Target, an inhibitor I9 domain-containing protein from Cryptococcus (possibly a single domain of it): MQINTRPLYALILLVTVSFLAYAYYHFPSTQLVVLDTMPEQNIIVQFKKTSSSDERQKAISELTSKGAKIVSDDHVDSKLMPFITVSYPKSDFSALENQFGGGSHNAINHLEADQEVRIQ

Starting binder, a 113-residue nanobody: DVQLVESGGGLVQPGGSLRLSCAASESIIGIALLAWYRQGPGEQRELVAVILSDGGTVYADSVKGRFTISRDNAKNMVYLLMSNLRPEDTAVYYCNRGGRRPWGQGTQVTVSS

Folding the sequences together gives this model.
């Protein structure tokens, strides 16, 4: 007499499928929420006119080490107004501004959020 | 995405005046930096005038006292009033938000010597 294991596999499959369905049901908005809560925005990083090119490059390295992505550095050495544009998570802007934006940094004058660009 | 379209260029005699216009396709209120650039023959594009969201302005030394940048948030317009024009002001003038692509077509200003 042999013991039939098909009912056990069927039960295991049912529990597994139910758990996966439960996970998908409870997680469908997570992808949308992540996209909505972690959008990046462009930030104008204005440098002090008195800062050197070396000081500006060091400041850029500090920003990128915090996760900022360089969008444009064409104006980093502008005599008129040195600045770069970086991309950074919108939700984290206040922390970045508190660290770099108060004027106490040797190279950075201030940071200002720019209107988000969704598609290029 | 905000599109910026330049207009108002033309041929003018030295000492003359022009007003360039920049029409935005959407509201400019949230834009931190708007600027006029110019590119002369065989030259790199250079920043000429900047207007910030708080109304602060910065000018290249070569144009200080002759050019005035302004923004009209209600009309979604940026302007460059150019006076006492010189032959070296001859260039294609561009309106842009801080060097961001894409660039517009620009508007040609030619100051005849």
């Amino acid at each position: 007499m042999q013991i039939n294991t098909r009912p056990l596999y069927a039960l295991i499959l049912l529990v597994t499928v139910s758990f996966l369905a439960y996970a998908y049901y409870h997680f469908p908005s997570t992808q949308l929420v992540v996209l909505d809560t972690m959008p990046e925005q462009n930030i104008i990083v204005q440098f002090k006119k008195t800062s050197s090119s070396d000081e500006r490059q060091k400041a850029i390295s500090e920003l990128t080490s915090k996760g900022a992505k360089i969008v444009s550095d064409d104006h980093v050495d502008s005599k008129l107004m040195p600045f770069i544009t970086v991309s950074y998570p919108k939700s984290d802007f206040s922390a970045l501004e508190n660290q770099f934006g108060g004027g106490s940094h040797n190279a950075i004058n201030h940071l200002e959020a720019d209107q988000e660009v969704r598609i290029q | 995405d905000v599109q910026l379209v330049e207009s108002g260029g033309g041929l003018v005699q030295p000492g003359g005046s022009l007003r360039l216009s920049c029409a935005a396709s959407e509201s400019i209120i949230g834009i931190a930096l708007l600027a006029w650039y110019r590119q002369g023959p065989g030259e790199q594009r250079e920043l000429v005038a900047v207007i910030l969201s708080d109304g602060g302005t910065v000018y290249a030394d070569s144009v200080k006292g002759r050019f005035t940048i302004s923004r009209d948030n209600a009309k979604n317009m940026v302007y460059l009033l150019m006076s006492n024009l010189r032959p070296e002001d001859t260039a294609v003038y561009y309106c842009n938000r801080g060097g961001r692509r894409p660039w517009g077509q620009g508007t040609q200003v030619t100051v005849s010597s």

The target site comprised strand residues, including Ile44, Phe83 and Glu112, and loop residues, including His75, Leu80, Met81, Asp114 and Gln115. The starting nanobody contacted it through all three complementarity-determining regions (CDRs) and framework residues Tyr37 and Leu47. Numbering is sequential along each chain rather than by an antibody scheme, and all mutations were in the binder. All structures and binding effects were computed and would need confirming by experiment.

The first candidate carried Leu33Pro in CDR1, where leucine packed against target Phe83. The mutation weakened predicted affinity relative to the starting design. No reliable binding pose emerged, perhaps because proline shortens the hydrophobic side chain and constrains the backbone.

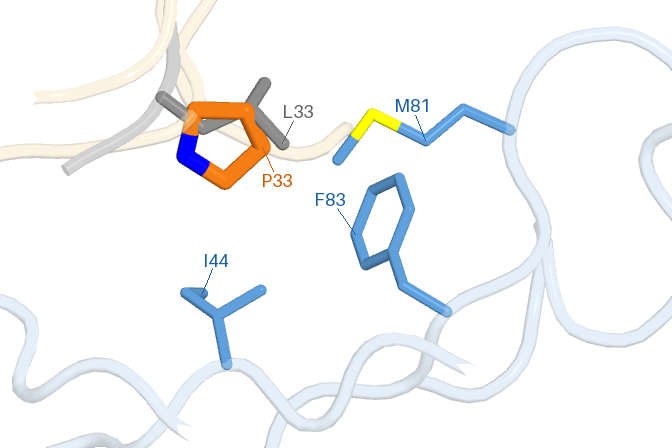
Leu33Pro beside target Ile44, Met81 and Phe83, with the old side chain gray, the new one orange and target residues blue. Throughout, dashed lines are the polar contacts of just the one model drawn; the text counts only contacts that most of the models share.

In Ser53Leu/Arg101Glu, the original CDR2 serine hydrogen-bonded to target Glu112, while the CDR3 arginine had no stable target contact. Predicted binding surpassed that of the starting design, making this the best design so far. Leu53 packed against Glu112, Glu101 stayed unengaged, and binder Arg100 lost its packing on target Asn42. Leucine may suit the glutamate's aliphatic stem, although the charge reversal could also have contributed.

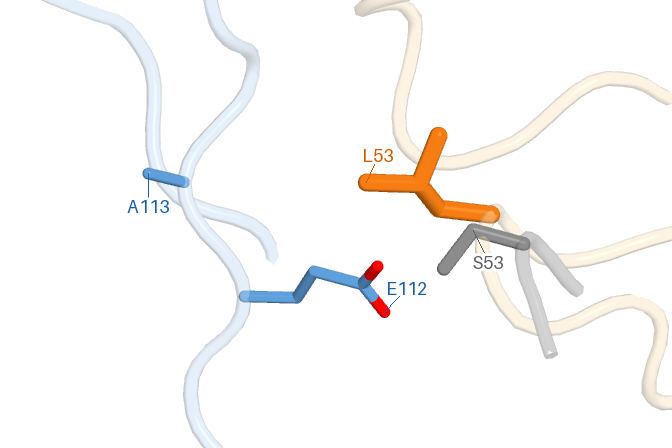
Ser53Leu beside target Glu112 and Ala113.

Gly30Met/Gly98Ile replaced a CDR1 glycine that formed a backbone hydrogen bond with target Gln115 and a CDR3 glycine that grazed target Ser72, His75 and Phe83. Introducing the pair brought a large decline in predicted binding. The complex could not be modelled with confidence; either side chain may have crowded the interface or distorted its loop.

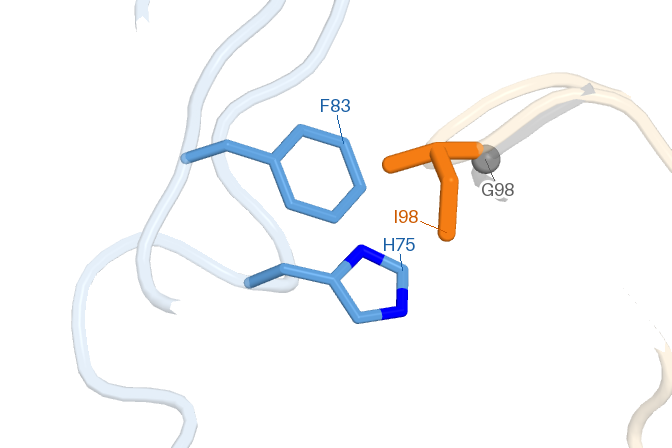
Gly98Ile near target His75 and Phe83, with the variant laid onto the earlier design's pose.

Leu33Ile/Leu53Asn altered the leucines that packed on target Ile44 and Phe83 (position 33) and Glu112 (position 53). The computed effect, judged against the best design so far, was a reduction in binding. Ile33 kept its partners and added target Met81, and binder Arg97 gained a hydrogen bond to the target Gln115 backbone, but Asn53 scarcely reached Glu112. That lost packing was a plausible cause, though not an isolated one.

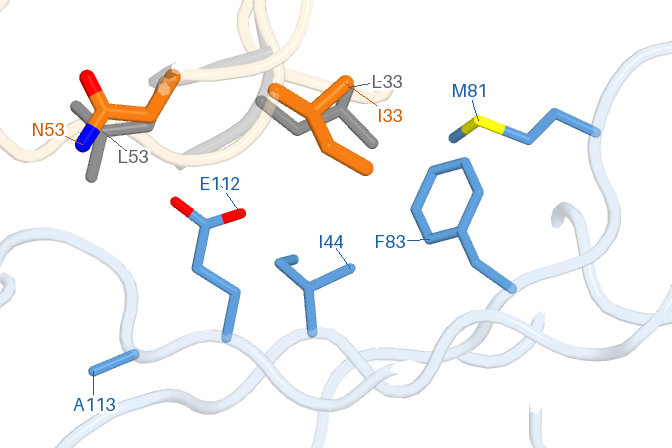
Leu33Ile/Leu53Asn among target Ile44, Met81, Phe83 and Glu112.

Tyr59Arg/Gly98Ser changed a CDR2 tyrosine that brushed target Leu80, together with the lightly contacting CDR3 glycine. These mutations left predicted affinity essentially unchanged and were not retained. Arg59 remained marginal, and Ser98 only skimmed target Ile44, Phe83, Thr85 and Asp114, suggesting room for a small, neutral side chain.

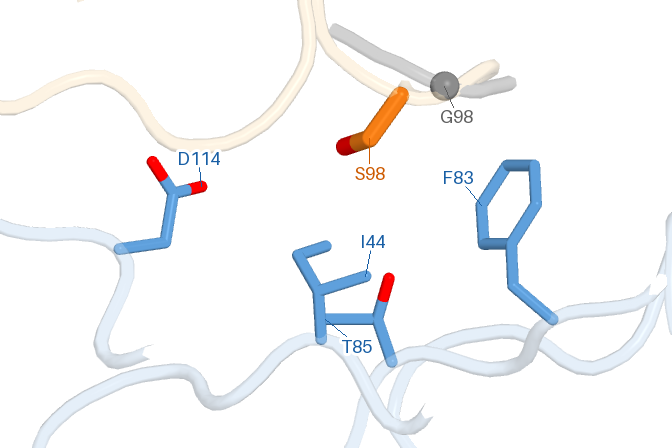
Gly98Ser near target Ile44, Phe83, Thr85 and Asp114.

Leu53Phe/Asp54Ile targeted neighboring CDR2 residues, of which the leucine packed on target Glu112 and the aspartate just reached it. Predicted binding trailed far behind that of the best design so far. Without a dependable pose, the cause stayed uncertain, although two bulky hydrophobic groups may be hard to fit beside this charged residue.

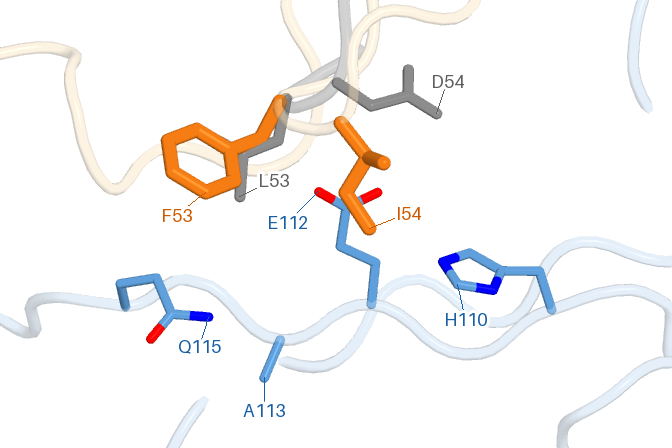
Leu53Phe/Asp54Ile near target His110, Glu112 and Gln115.

In Ser27Met/Asp54Tyr, both original residues were peripheral, with CDR1 Ser27 grazing target Val117 and Asp54 grazing target Glu112. The substitutions brought a decline in modelled binding. Met27 packed on target Val117 and Ile119, and Tyr54 on Glu112, so the contacts did not explain the loss.

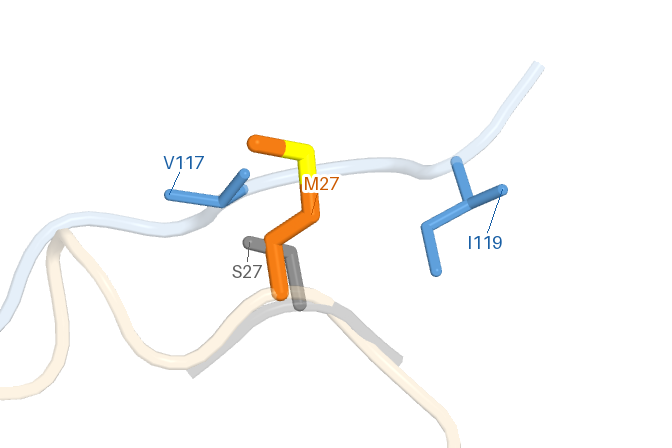
Ser27Met beside target Val117 and Ile119.

Leu52Tyr/Arg100Asn replaced a CDR2 leucine packed on target Met81 and a CDR3 arginine salt-bridged to target Asp114. The effect on predicted binding was a large reduction. No credible pose was obtained. Tyrosine may have been too large beside Met81, and asparagine cannot form a salt bridge, but the two effects were not separated.

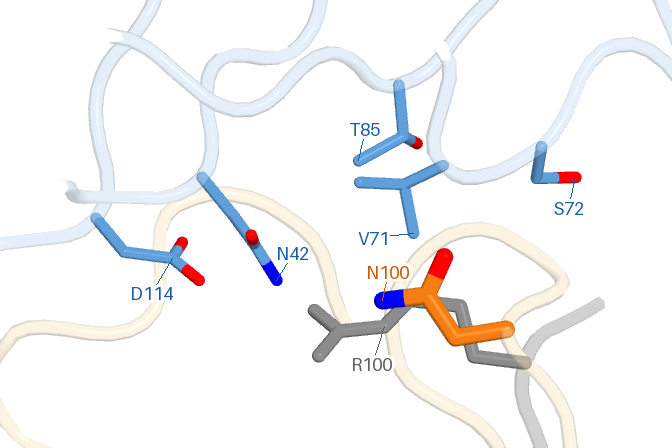
Arg100Asn near target Asn42, Val71, Ser72, Thr85 and Asp114.

Leu33Thr changed only the leucine resting on target Ile44 and Phe83. It sharply weakened predicted affinity. The binder could not be placed reliably, which, together with the proline result, suggested that this patch needs a hydrophobic side chain of about leucine's size.

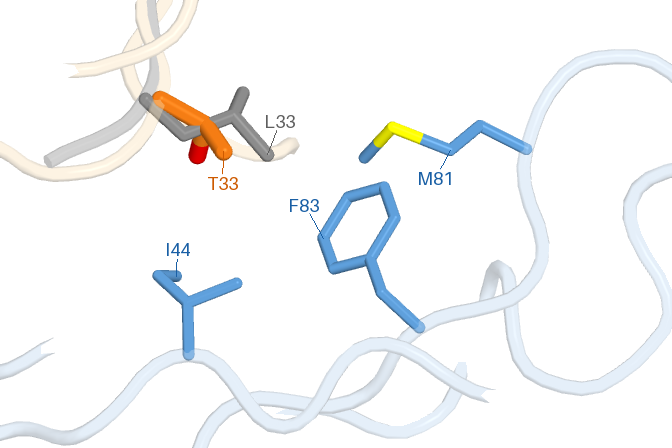
Leu33Thr near target Ile44, Met81 and Phe83, with the variant laid onto the earlier design's pose.

Ile31His altered a CDR1 residue in slight contact with target Asp114 and Gln115. Computed binding fell short of that of the best design so far. His31 only grazed Asp114, and although binder Leu53 gained packing on Gln115, binder Arg97 lost its salt bridge to Asp114. Isoleucine may therefore have helped indirectly, by keeping the loops arranged for that bridge.

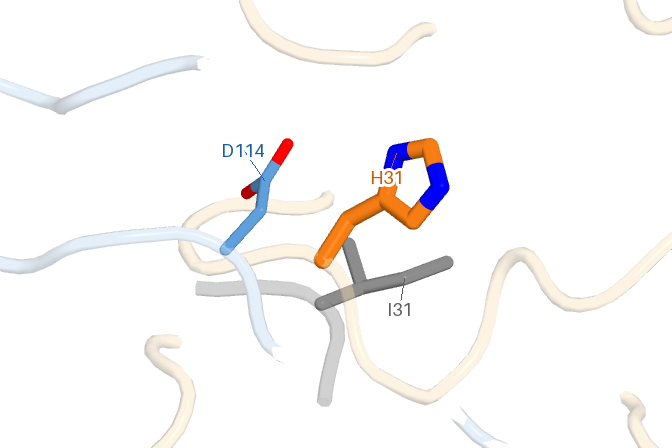
Ile31His beside target Asp114.

Val58Ala shortened a CDR2 side chain that packed on target Leu80 and Met81. This brought an improvement in predicted binding, and the candidate became the best design so far. Ala58 kept only the Leu80 contact, while binder Ala32 gained packing on target Ile44. The smaller residue may have let the nanobody settle more closely against the strands.

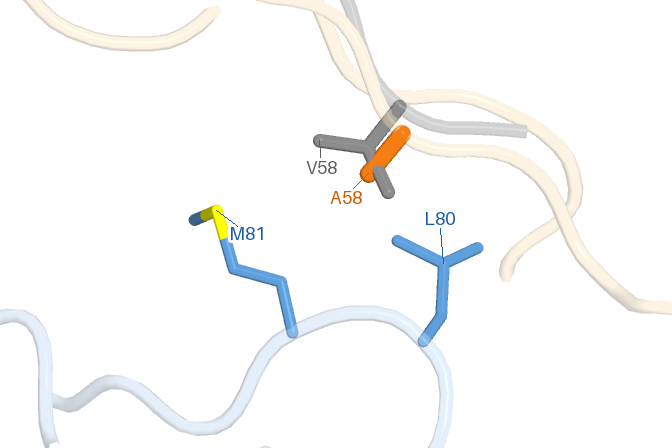
Val58Ala beside target Leu80 and Met81.

Gly30Asp/Arg97Lys changed the glycine bonded to the target Gln115 backbone and a CDR3 arginine that salt-bridged target Asp114 and Glu116, also packing on the latter. The computed effect was a large reduction in binding. Asp30 preserved the backbone bond and packed on Gln115, whereas Lys97 made only slight contact with Asp114. Lysine's shorter reach probably cost the bridges, although an added negative charge near this acidic stretch could also have mattered.

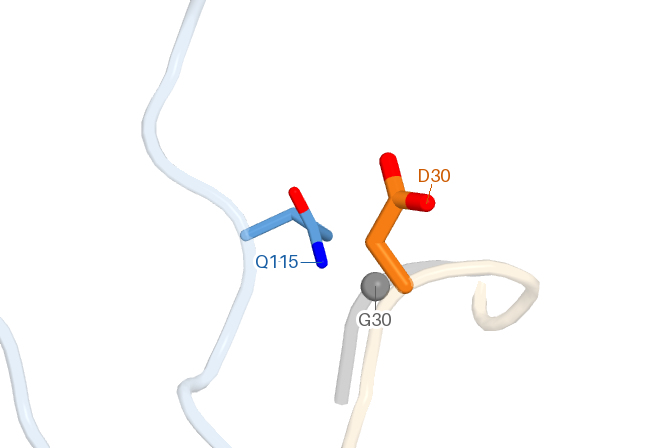
Gly30Asp beside target Gln115.

Tyr59Asp revisited the tyrosine at the fringe of target Leu80. It left predicted affinity about where it was and was not carried forward. Asp59 was equally marginal. With aromatic, basic and acidic residues all apparently tolerated, this position seemed to contribute little.

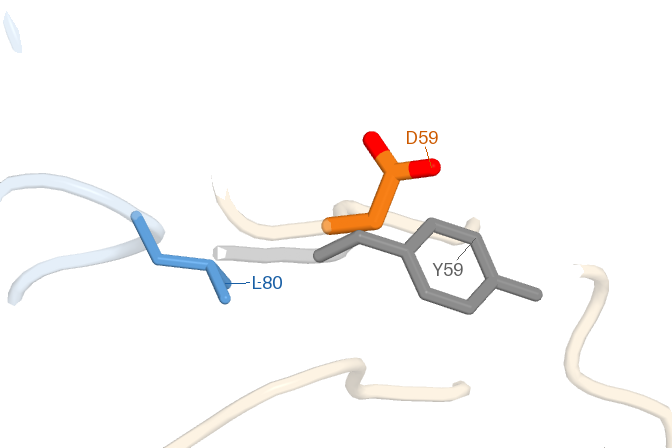
Tyr59Asp near target Leu80.

Leu53His/Gly98Thr replaced the leucine on target Glu112 and the glycine lying lightly against target Ser72, His75 and Phe83. Modelled binding trailed that of the best design so far. His53 hydrogen-bonded to Glu112 and Thr98 packed on Phe83, but binder Ala32 lost its packing on target Ile44. The branched threonine may have held the surfaces apart, or a polar contact may have served position 53 less well than leucine's packing.

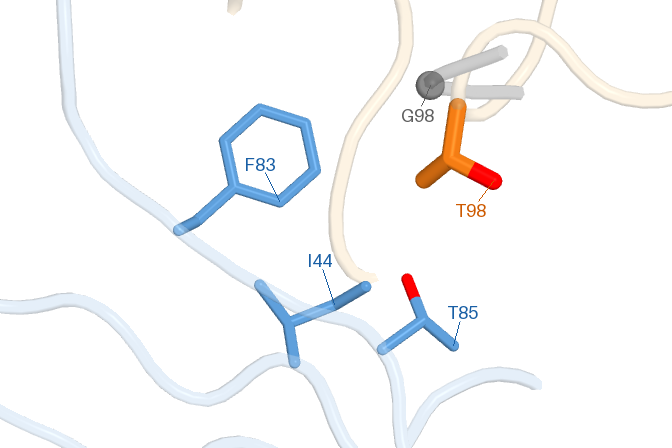
Gly98Thr near target Ile44, Phe83 and Thr85.

Leu33Pro/Arg97Ser removed both the leucine on target Ile44 and Phe83 and the arginine bridging target Asp114 and Glu116. The result was a steep decline in predicted binding. No trustworthy pose remained. Proline had already been unfavorable alone, so the share due to serine was unclear.

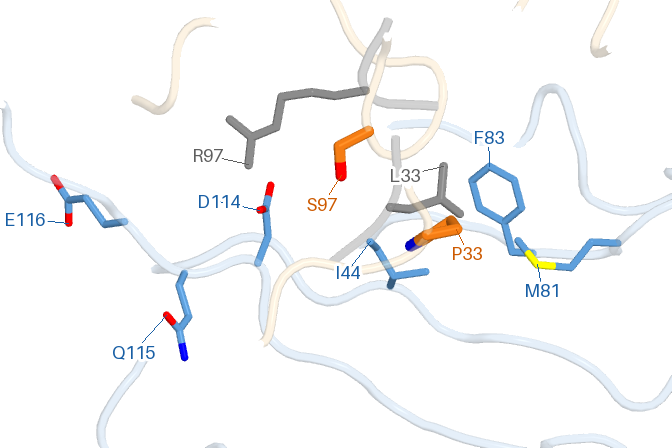
Leu33Pro/Arg97Ser near target Ile44, Phe83, Asp114 and Glu116.

In Val50Leu/Arg100Leu, the original CDR2 valine packed on target Leu80 and Met81, and the arginine salt-bridged target Asp114. The predicted effect on binding was an improvement, giving a new best design so far. Leu50 kept both partners, while Leu100 only skimmed target Asn42, Val71, Ser72 and Thr85. The Arg100 bridge thus appeared dispensable here. Leu50 may have filled the hydrophobic patch better, but neither mutation was tested alone.

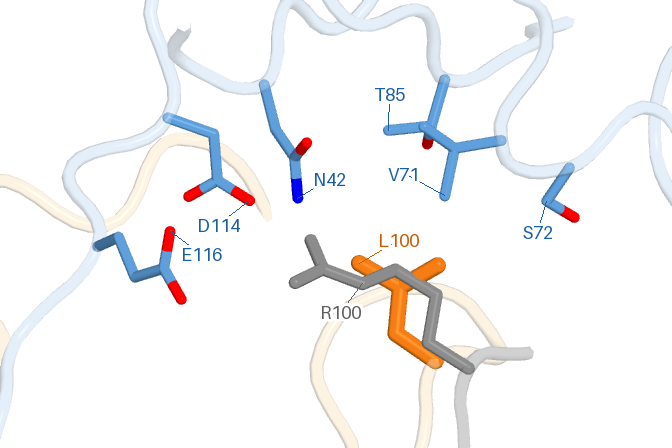
Arg100Leu near target Asn42, Val71, Ser72, Thr85 and Asp114.

Gly98Asp added a charge where glycine had just reached target His75 and Phe83. It greatly weakened predicted affinity. Asp98 packed on target Ile44, and binder Leu100 on target Val71, but the new carboxylate lay close to target Asp114. Repulsion between like charges probably outweighed the added packing.

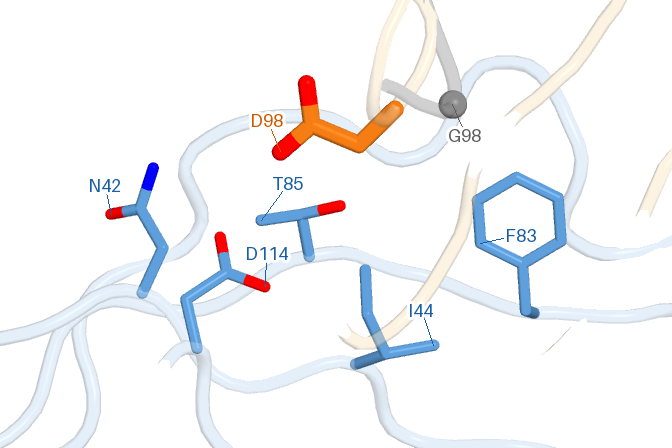
Gly98Asp near target Ile44, Phe83 and Asp114.

Leu50Tyr enlarged the residue packed on target Leu80 and Met81. Predicted binding fell far below that of the best design so far. Tyr50 kept both contacts, but binder Leu52 lost its packing on Met81 and binder Ala58 lost its packing on Leu80. The ring seemed to wedge its neighbors away from the target.

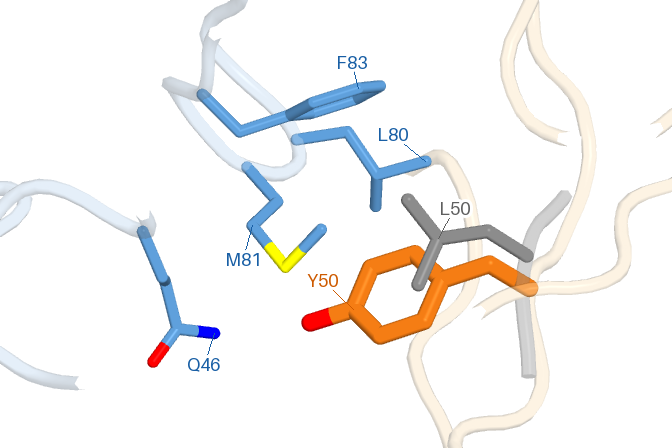
Leu50Tyr beside target Gln46, Leu80, Met81 and Phe83.

The best design overall carried Val50Leu/Ser53Leu/Val58Ala/Arg100Leu/Arg101Glu. Its interface was modelled with confidence, and its predicted binding was far better than that of the starting nanobody.

Final sequence: DVQLVESGGGLVQPGGSLRLSCAASESIIGIALLAWYRQGPGEQRELVALILLDGGTAYADSVKGRFTISRDNAKNMVYLLMSNLRPEDTAVYYCNRGGLEPWGQGTQVTVSS

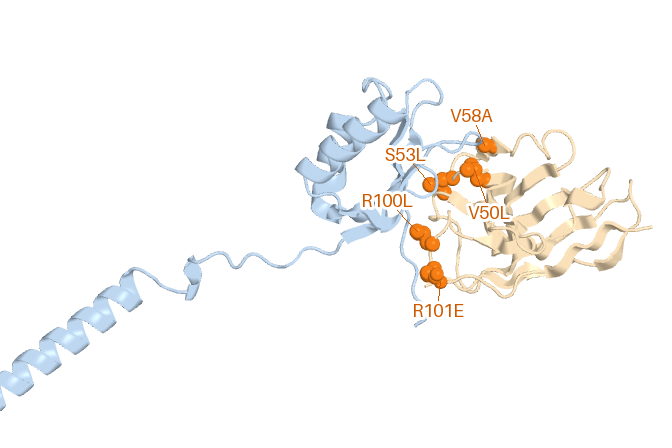
The final complex, with the target pale blue, the binder pale orange and side chains that differ from the start shown as orange spheres.

Taken together, the predictions favored closely fitted aliphatic side chains on the target's hydrophobic surface. Binder Leu33 covered target Ile44 and Phe83, while binder Leu47, Leu50, Leu52 and Ala58 shared the target's Leu80 and Met81 patch. Size mattered in both directions: proline or threonine at 33 and tyrosine at 50 were unfavorable, and alanine outperformed valine at 58. Binder Tyr37, never varied, packed on and hydrogen-bonded to target His75.

Along the target's acidic stretch, the favored design had Arg97 salt-bridged to Asp114, backbone hydrogen bonds from binder Gly30 and Ala32 to Gln115 and Asp114, respectively, and Leu53 against Glu112. Support for Gly30, Leu53 and Arg97 came from paired mutations and was therefore less direct. The predictions favored keeping binder Ile31 and a small, uncharged residue at 98, did not require arginine at 100, and were largely indifferent to position 59. They disfavored negative charge beside target Asp114 and bulk that gained a local contact while displacing neighboring ones.